# Designing a minibinder against a maintenance toxin

The target is the toxin of a phage/plasmid maintenance toxin/antidote system from Enterobacterales. Its binding site combines an acidic helix, a hydrophobic patch and loops with exposed backbone.

Target sequence: MIFLTANDIAEFNAEIIPNGRPDNSKIEAVASRVLNAHHYDNVDDVYQLAAIYLIAISRGHIFLDGNKRTAFQSMALFLGINGVDLCASNQLEELTVEAAQGKIGVEQITEQLRELTE

The 92-residue starting binder: SRPLRPVSIRITDELGVDIYVGGENPVPLRVEPDIVKKFLAKVVKADDRSIRVLAWFFLSKYRARLGLRKKELRRLFEQFVEILEKYRDENQ

The two are predicted to dock like this:
């Protein structure tokens, strides 16, 4: 399984928002959080790991702008590299907004990602 | 189900990228050198893991425009990784 580094996430934001002004310590914390879930908490579900990226980036106020778009892009790229293809949809846009607002948690996001990828 | 379309990808002499989808004599989607040169600058500094991340991110931006099916995108991706590894090795 291929995980995103802090540099990967920062580069995704830079493609969207040229002057995003990343908080490097928060980005490193996101990358470590996903790795620790896999290595220490035995999270092997690619959809659950993707949901952790979405939550951590969208709620973390890591960038000046583009946190939701960067969170979605990072989640989708992680799934895609690991063999799960997400297609853009209104449902994924709403999922991202609800995740960023704290309205849904990792379990609900994981289930919706499975449904949307067939 | 219908057969997968042939797909291929190349770096041009001008340092653009041409993506071909479909049968004989397809018209490529061309990614302009201004975009590709910035991308290749990242590739020459990348390890093998990072090349796969970069390749997937690059191709994902064009998937909708090309109408790529899952397996077509995967085939382009594996070709592109090989091309980018070769480019890095020749330009390090």
């Amino acid at each position: 399984m291929i995980f995103l580094t802090a540099n990967d996430i920062a580069e995704f934001n830079a493609e969207i928002i040229p002057n995003g002004r990343p908080d490097n310590s928060k980005i490193e914390a996101v990358a470590s959080r996903v790795l620790n879930a896999h290595h220490y908490d035995n999270v092997d579900d690619v959809y659950q790991l993707a949901a952790i990226y979405l939550i951590a980036i969208s709620r973390g106020h890591i960038f000046l702008d583009g946190n939701k778009r960067t969170a979605f892009q990072s989640m989708a790229l992680f799934l895609g590299i690991n063999g799960v293809d997400l297609c853009a949809s209104n449902q994924l846009e709403e999922l991202t907004v609800e995740a960023a607002q704290g309205k849904i948690g990792v379990e609900q996001i994981t289930e919706q990602l499975r449904e949307l990828t067939e | 189900s219908r057969p997968l379309r042939p797909v291929s990808i190349r770096i041009t002499d001008e340092l653009g990228v041409d993506i071909y989808v479909g049968g004989e004599n397809p018209v490529p989607l061309r990614v302009e050198p201004d975009i590709v040169k910035k991308f290749l600058a990242k590739v020459v500094k990348a390890d093998d893991r990072s090349i796969r991340v970069l390749a997937w991110f690059f191709l994902s931006k064009y998937r909708a425009r090309l109408g790529l099916r899952k397996k077509e995108l995967r085939r382009l991706f594996e070709q592109f990784v090989e091309i980018l590894e070769k480019y890095r090795d020749e330009n390090q």

Nothing here is measured: structures and effects on binding are all computed predictions.

The binder's second helix lays Val53, Trp56 and Phe57 against the patch around target Phe12, Leu77 and Ile81. Basic binder residues pair with target Asp8, Glu11 and Glu15 on the acidic helix, and with Asp85 in a loop. Each candidate is made from, and compared with, the best design so far, called the parent sequence.

## The hydrophobic patch and its surroundings

The first candidate changes valine 53 to methionine and tryptophan 56 to tyrosine, and predicted binding is far worse. In the parent sequence, Val53 rests on target Phe12 and Ile81, and Trp56 on Leu77, Gly80 and Ile81. The candidate cannot be placed reliably on the target, and neither replacement can be blamed alone.

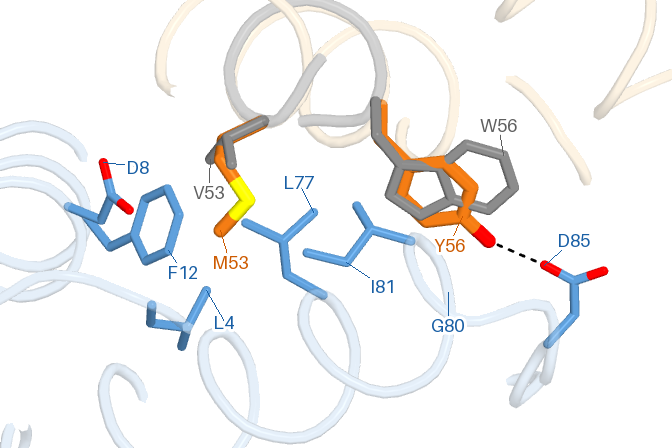
Valine 53 to methionine and tryptophan 56 to tyrosine near target Phe12, Leu77 and Ile81, with old side chains gray, new ones orange and target residues blue. Dashes in these pictures mark polar contacts in a single prediction; the text counts only contacts that most of the models share.

With valine 53 to lysine and arginine 63 to tyrosine, modelled binding deteriorates sharply. No dependable pose remains. Putting a charge against the hydrophobic patch could be costly, as could removing Arg63's salt bridge to target Asp85.

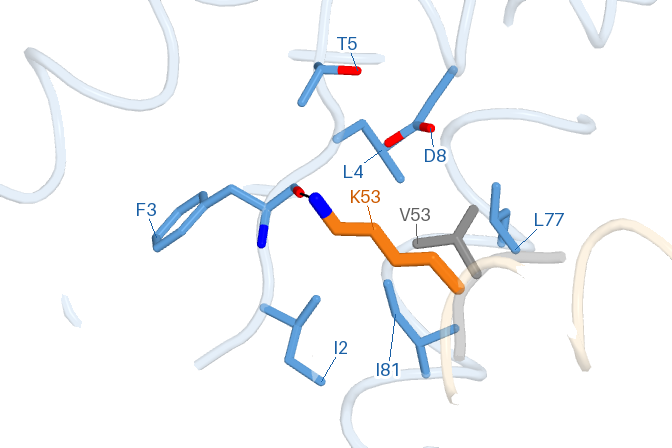
Valine 53 to lysine, near target Asp8, Leu77 and Ile81.

After changing phenylalanine 57 to glycine, predicted binding appears essentially unaffected. The ring lies against target Phe12, Glu15, Gln73 and Leu77, whereas glycine only grazes Leu77. Binder Val53 gains contact with target Asp8 and Leu77, which may compensate. The parent sequence keeps Phe57.

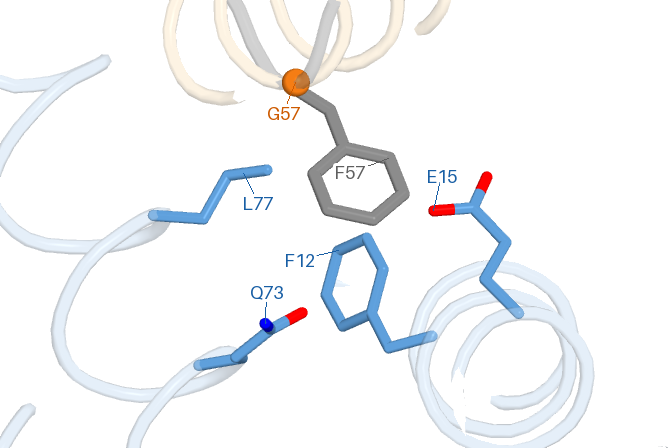
Phenylalanine 57 to glycine, with target Phe12, Glu15, Gln73 and Leu77.

The candidate changing binder glutamate 85 to arginine is judged about equivalent in computed binding and is not kept. Neither side chain, on the third helix, makes steady contact with the target, which probably explains why reversing the charge matters so little.

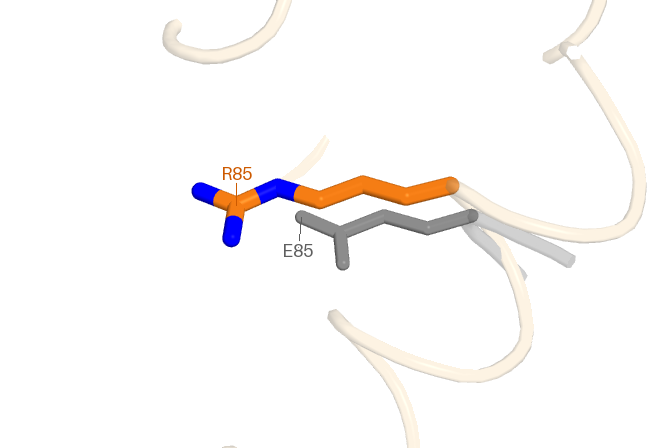
Glutamate 85 to arginine, with no target residue close enough to draw.

The thing to know about lysine 61 to tyrosine is that it is expected to weaken binding greatly. Lys61, on the second helix, forms a salt bridge with target Glu15, and the candidate has no trustworthy placement. Either the lost charge or the added bulk could be responsible.

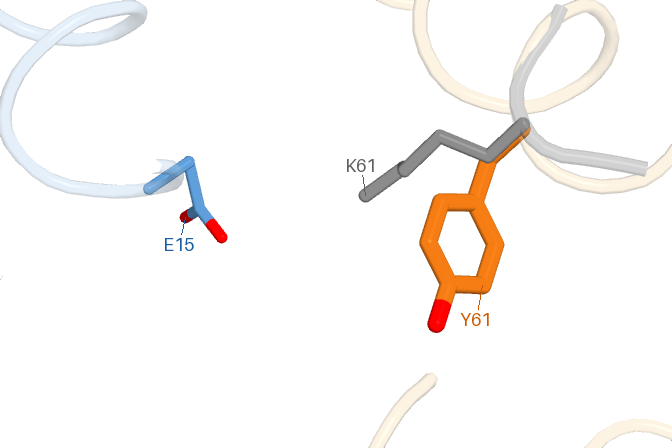
Lysine 61 to tyrosine, beside target Glu15.

For arginine 63 to lysine, the prediction is a near tie. Both side chains form a salt bridge with target Asp85, suggesting that either positive group serves. Arg63 stays.

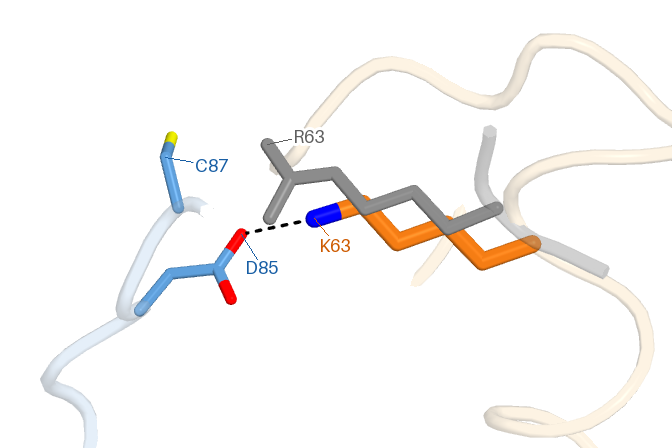
Arginine 63 to lysine, beside target Asp85 and Cys87.

On changing arginine 49 to tyrosine and lysine 70 to tyrosine, computed binding falls steeply. Arg49 hydrogen-bonds to the backbone of target Phe3 and pairs with Asp8, while binder Lys70 leans on target Asp85. The candidate's pose is uncertain, and the effects of the replacements cannot be separated.

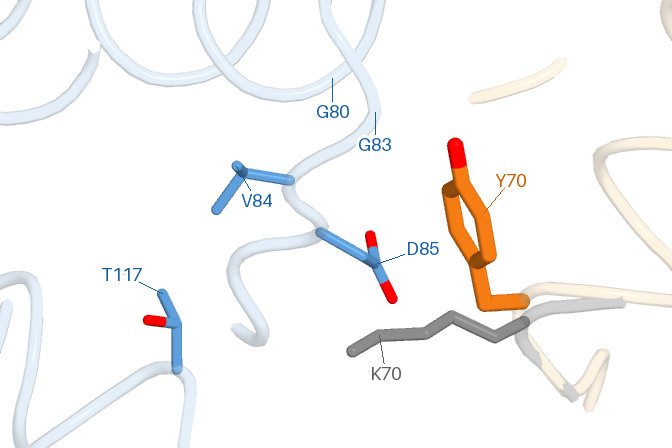
Lysine 70 to tyrosine, laid onto the earlier design's pose near target Val84, Asp85 and Thr117.

With phenylalanine 57 to isoleucine, predicted binding appears diminished. The ring's packing around target Phe12 and Leu77 gives way to an unresolved pose. Since glycine is tolerated, losing the ring is an insufficient explanation; isoleucine's branching near the backbone may fit this helical position poorly.

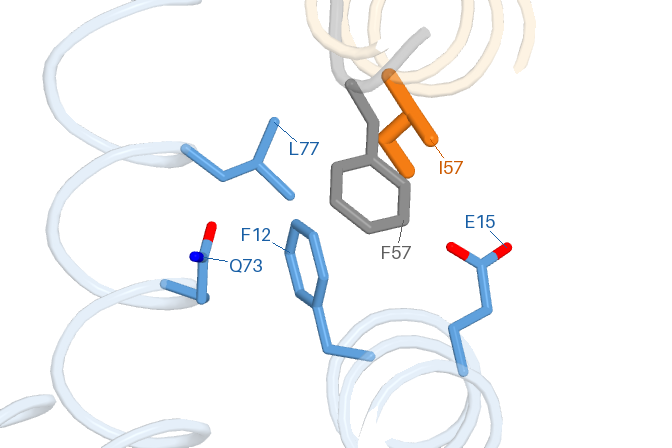
Phenylalanine 57 to isoleucine, with target Phe12, Glu15, Gln73 and Leu77.

## Around the acidic helix and the target's amino terminus

The serine 50 to lysine candidate is predicted to bind far better. Serine, on the second helix, has no lasting target contact. Lysine hydrogen-bonds to target Asn7 and forms salt bridges with Asp8 and Glu11, so its length and charge seem to suit this acidic surface. Although binder Lys42 loses its bridge to Glu11, this becomes the parent sequence.

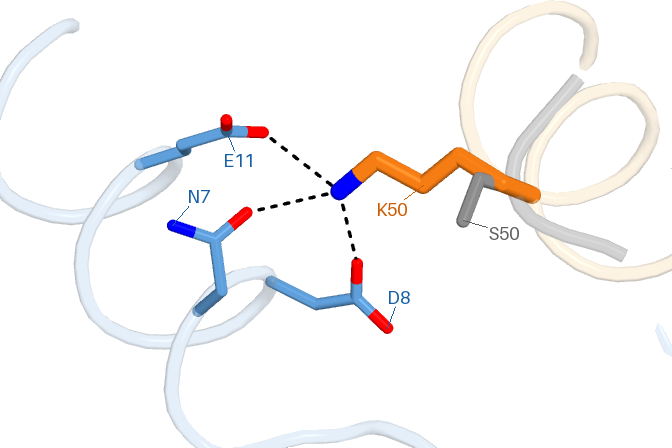
Serine 50 to lysine, with target Asn7, Asp8 and Glu11.

Changing lysine 42 to glutamine leaves the modelled interaction much as it is. This first-helix lysine now only brushes target Glu11, as does glutamine, so there is apparently little to lose. Binder Lys70 gains a hydrogen bond to the backbone of target Thr117, but the replacement is not kept.

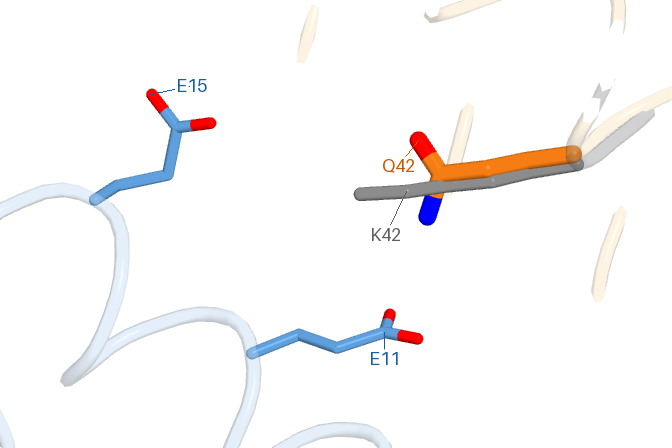
Lysine 42 to glutamine, near target Glu11 and Glu15.

Against the parent sequence, lysine 50 to histidine gives worse predicted binding. Histidine scarcely reaches target Asn7, Asp8 and Glu11. Shorter and mostly uncharged, it presumably cannot reproduce lysine's bonds to them.

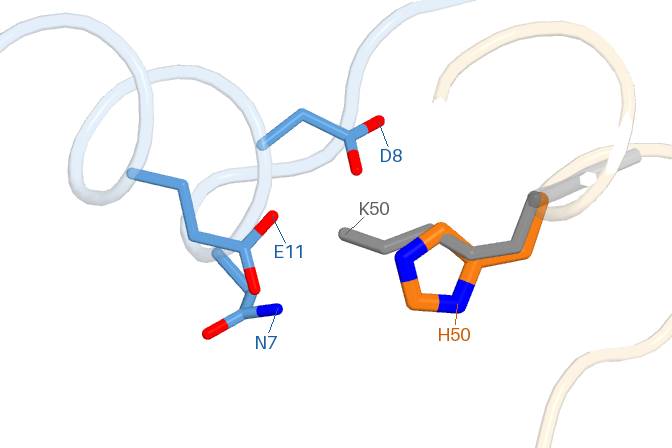
Lysine 50 to histidine, with target Asn7, Asp8 and Glu11.

For valine 53 to arginine, expected binding deteriorates greatly. Valine sits against target Phe12, while the arginine candidate finds no convincing pose. A long, charged side chain probably does not fit here, even with target Asp8 nearby.

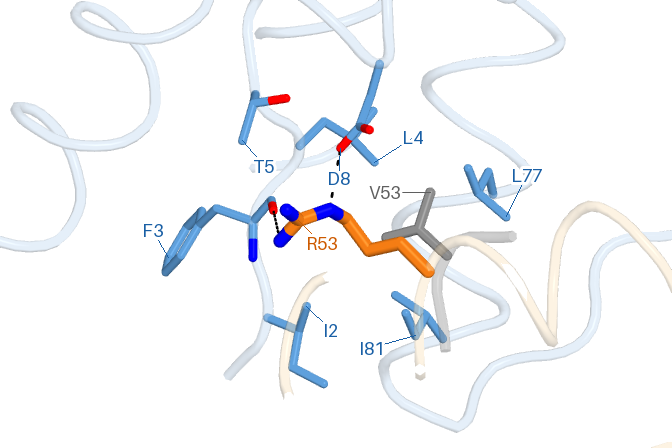
Valine 53 to arginine, near target Asp8, Leu77 and Ile81.

With arginine 49 to histidine and arginine 63 to lysine, computed binding appears much diminished. His49 loses arginine's bonds to target Phe3 and Asp8 and keeps only a faint contact with Ile2. Lys63 retains the bridge to target Asp85 and is neutral alone in the earlier parent sequence, so position 49 is the likelier cause.

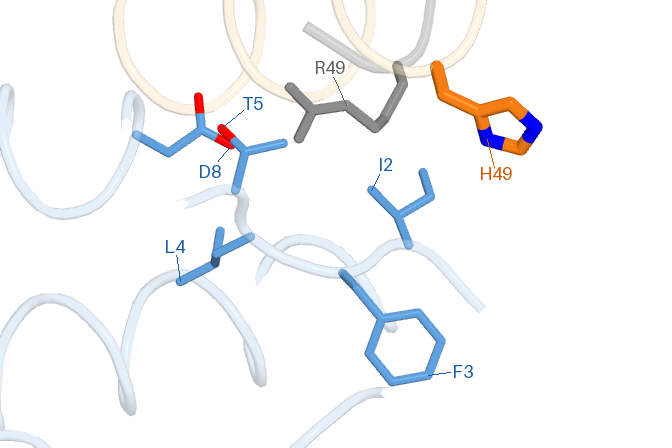
Arginine 49 to histidine, with target Ile2, Phe3 and Asp8.

The arginine 52 to leucine candidate is judged better in predicted binding and is carried forward. Both second-helix side chains touch target Ile2, and binder Val53 gains contact with target Asp8. Leucine may be a better partner for nonpolar Ile2, though the contacts hardly settle the reason.

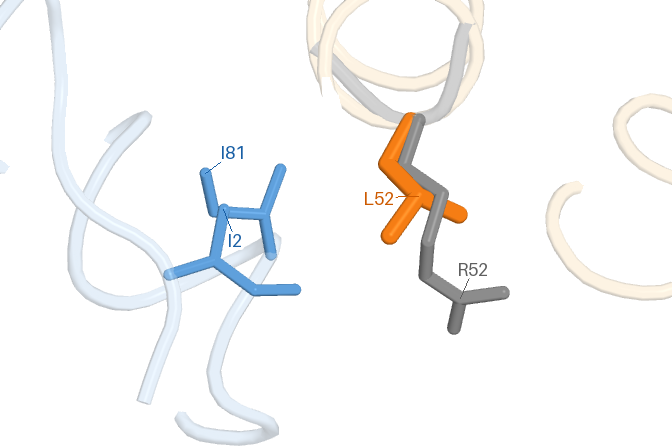
Arginine 52 to leucine, near target Ile2 and Ile81.

Changing proline 6 to glutamate is expected to leave the interaction about the same. Neither residue in this binder loop engages the target consistently, and Pro6 stays.

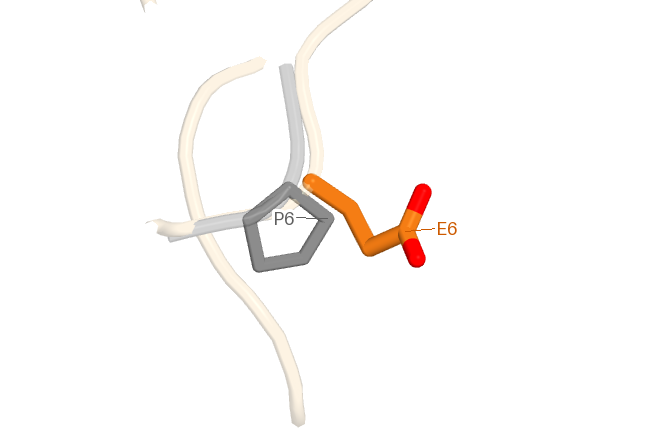
Proline 6 to glutamate, with no target residue near enough to show.

For arginine 49 to threonine, modelled binding is far worse. Threonine merely skims target Ile2, without the hydrogen bond to Phe3 or the salt bridge to Asp8. Binder Val53 and Arg74 also lose contact with target Leu77 and Gly83, respectively. This candidate isolates position 49 and suggests that arginine's reach and charged tip matter.

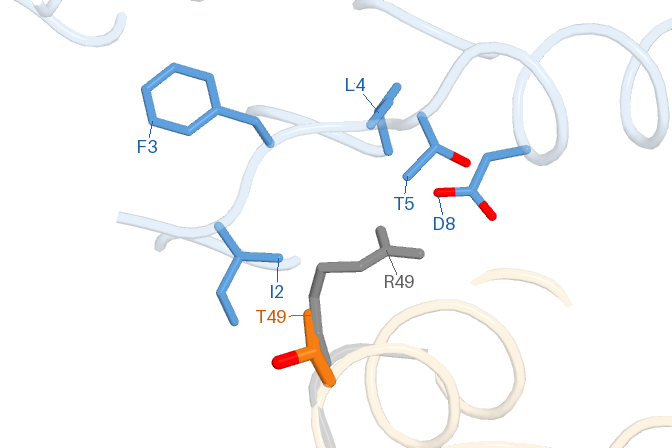
Arginine 49 to threonine, with target Ile2, Phe3 and Asp8.

## The target's Asp85 loop and the neighboring patch

With tryptophan 56 to methionine and lysine 70 to proline, predicted binding improves, and both enter the parent sequence. Met56 covers target Leu77, Gly80 and Ile81, as tryptophan does. Pro70, in the third helix, keeps contact with target Asp85 and adds Cys87, but lacks lysine's hydrogen bond to Thr117.

Elsewhere, binder Ser60 gains a hydrogen bond to target Gln73, and binder Arg74 a salt bridge to Asp85. Binder Arg63 trades Asp85 for the backbone of target Leu86, while Leu52 leaves target Ile2. The interface seems to resettle, and neither replacement can take the credit alone.

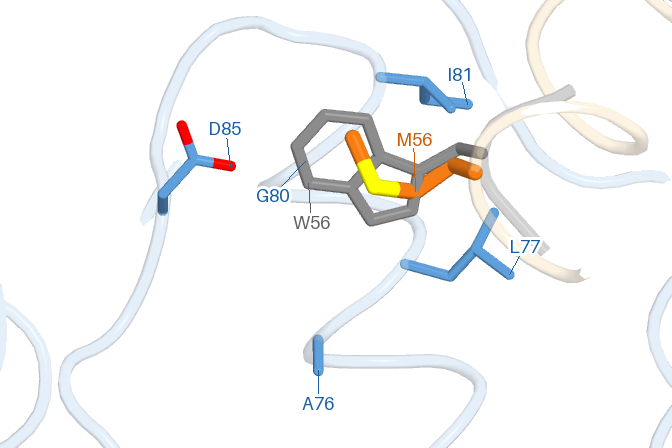
Tryptophan 56 to methionine, with target Leu77, Gly80 and Ile81.

After changing arginine 74 to lysine, computed binding appears weaker. From the third helix, arginine hydrogen-bonds to the backbone of target Gly80, lies along Gly83 and Asp85, and pairs with Asp85's charge. Lysine holds none of these contacts, although binder Arg63 regains its bridge to Asp85. Positive charge alone seems insufficient here.

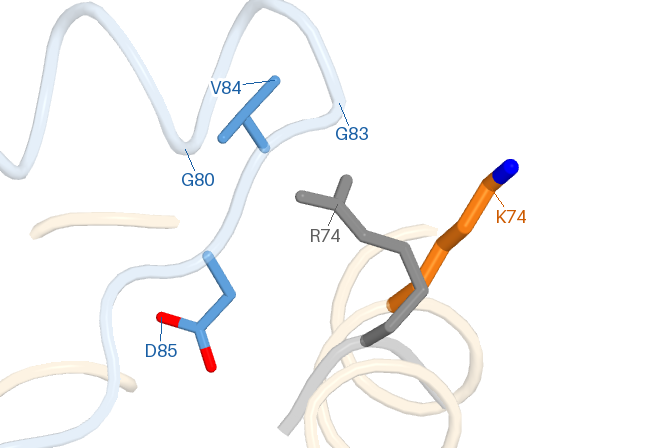
Arginine 74 to lysine, with target Gly80, Gly83 and Asp85.

The point about valine 53 to tyrosine is that it greatly weakens the predicted interaction. Tyrosine keeps valine's contacts with target Asp8 and Leu77 but loses Phe12. Binder Met56 loses target Ile81, and binder Phe57 and Ser60 lose target Gln73, as though the large ring props the helix away.

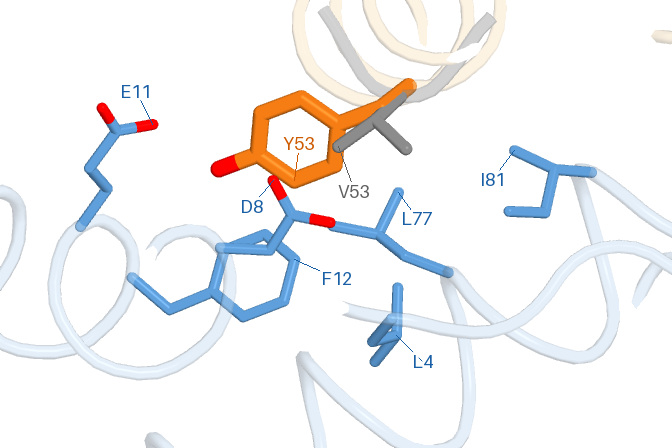
Valine 53 to tyrosine, with target Asp8, Phe12 and Leu77.

## The whole interface

The best design combines serine 50 to lysine, arginine 52 to leucine, tryptophan 56 to methionine and lysine 70 to proline. It has a confidently modelled interface and is predicted to bind far better than the start.

Its sequence: SRPLRPVSIRITDELGVDIYVGGENPVPLRVEPDIVKKFLAKVVKADDRKILVLAMFFLSKYRARLGLRPKELRRLFEQFVEILEKYRDENQ

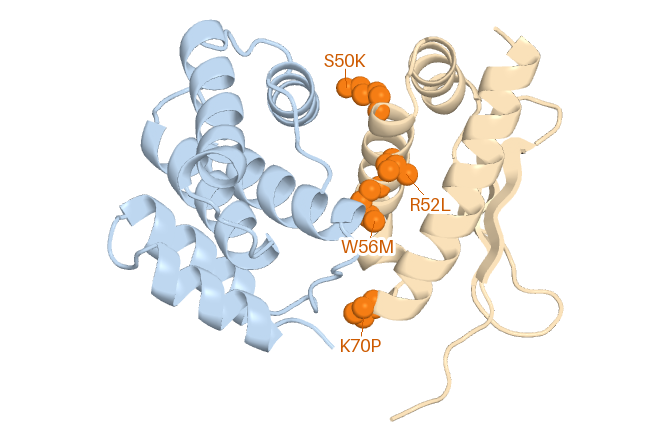
The final complex, with the target pale blue, the binder pale orange and side chains that differ from the start as orange spheres.

The predictions favor long, positive binder side chains facing the acidic helix: Arg49 for target Asp8 and the Phe3 backbone, Lys50 for target Asp8 and Glu11, and Lys61 for target Glu15. At the target's Asp85 loop they favor arginine at binder position 74, where it engages both backbone and charge, while position 63 accepts lysine in the starting design.

For nonpolar contacts, they favor a compact valine at binder position 53, leucine at 52, and Met56 together with Pro70. Phe57 covers the patch, though glycine does about as well. They disfavor bulky or positively charged residues at 53, isoleucine at 57, tyrosine at 61, and short, largely neutral side chains at 49 and 50.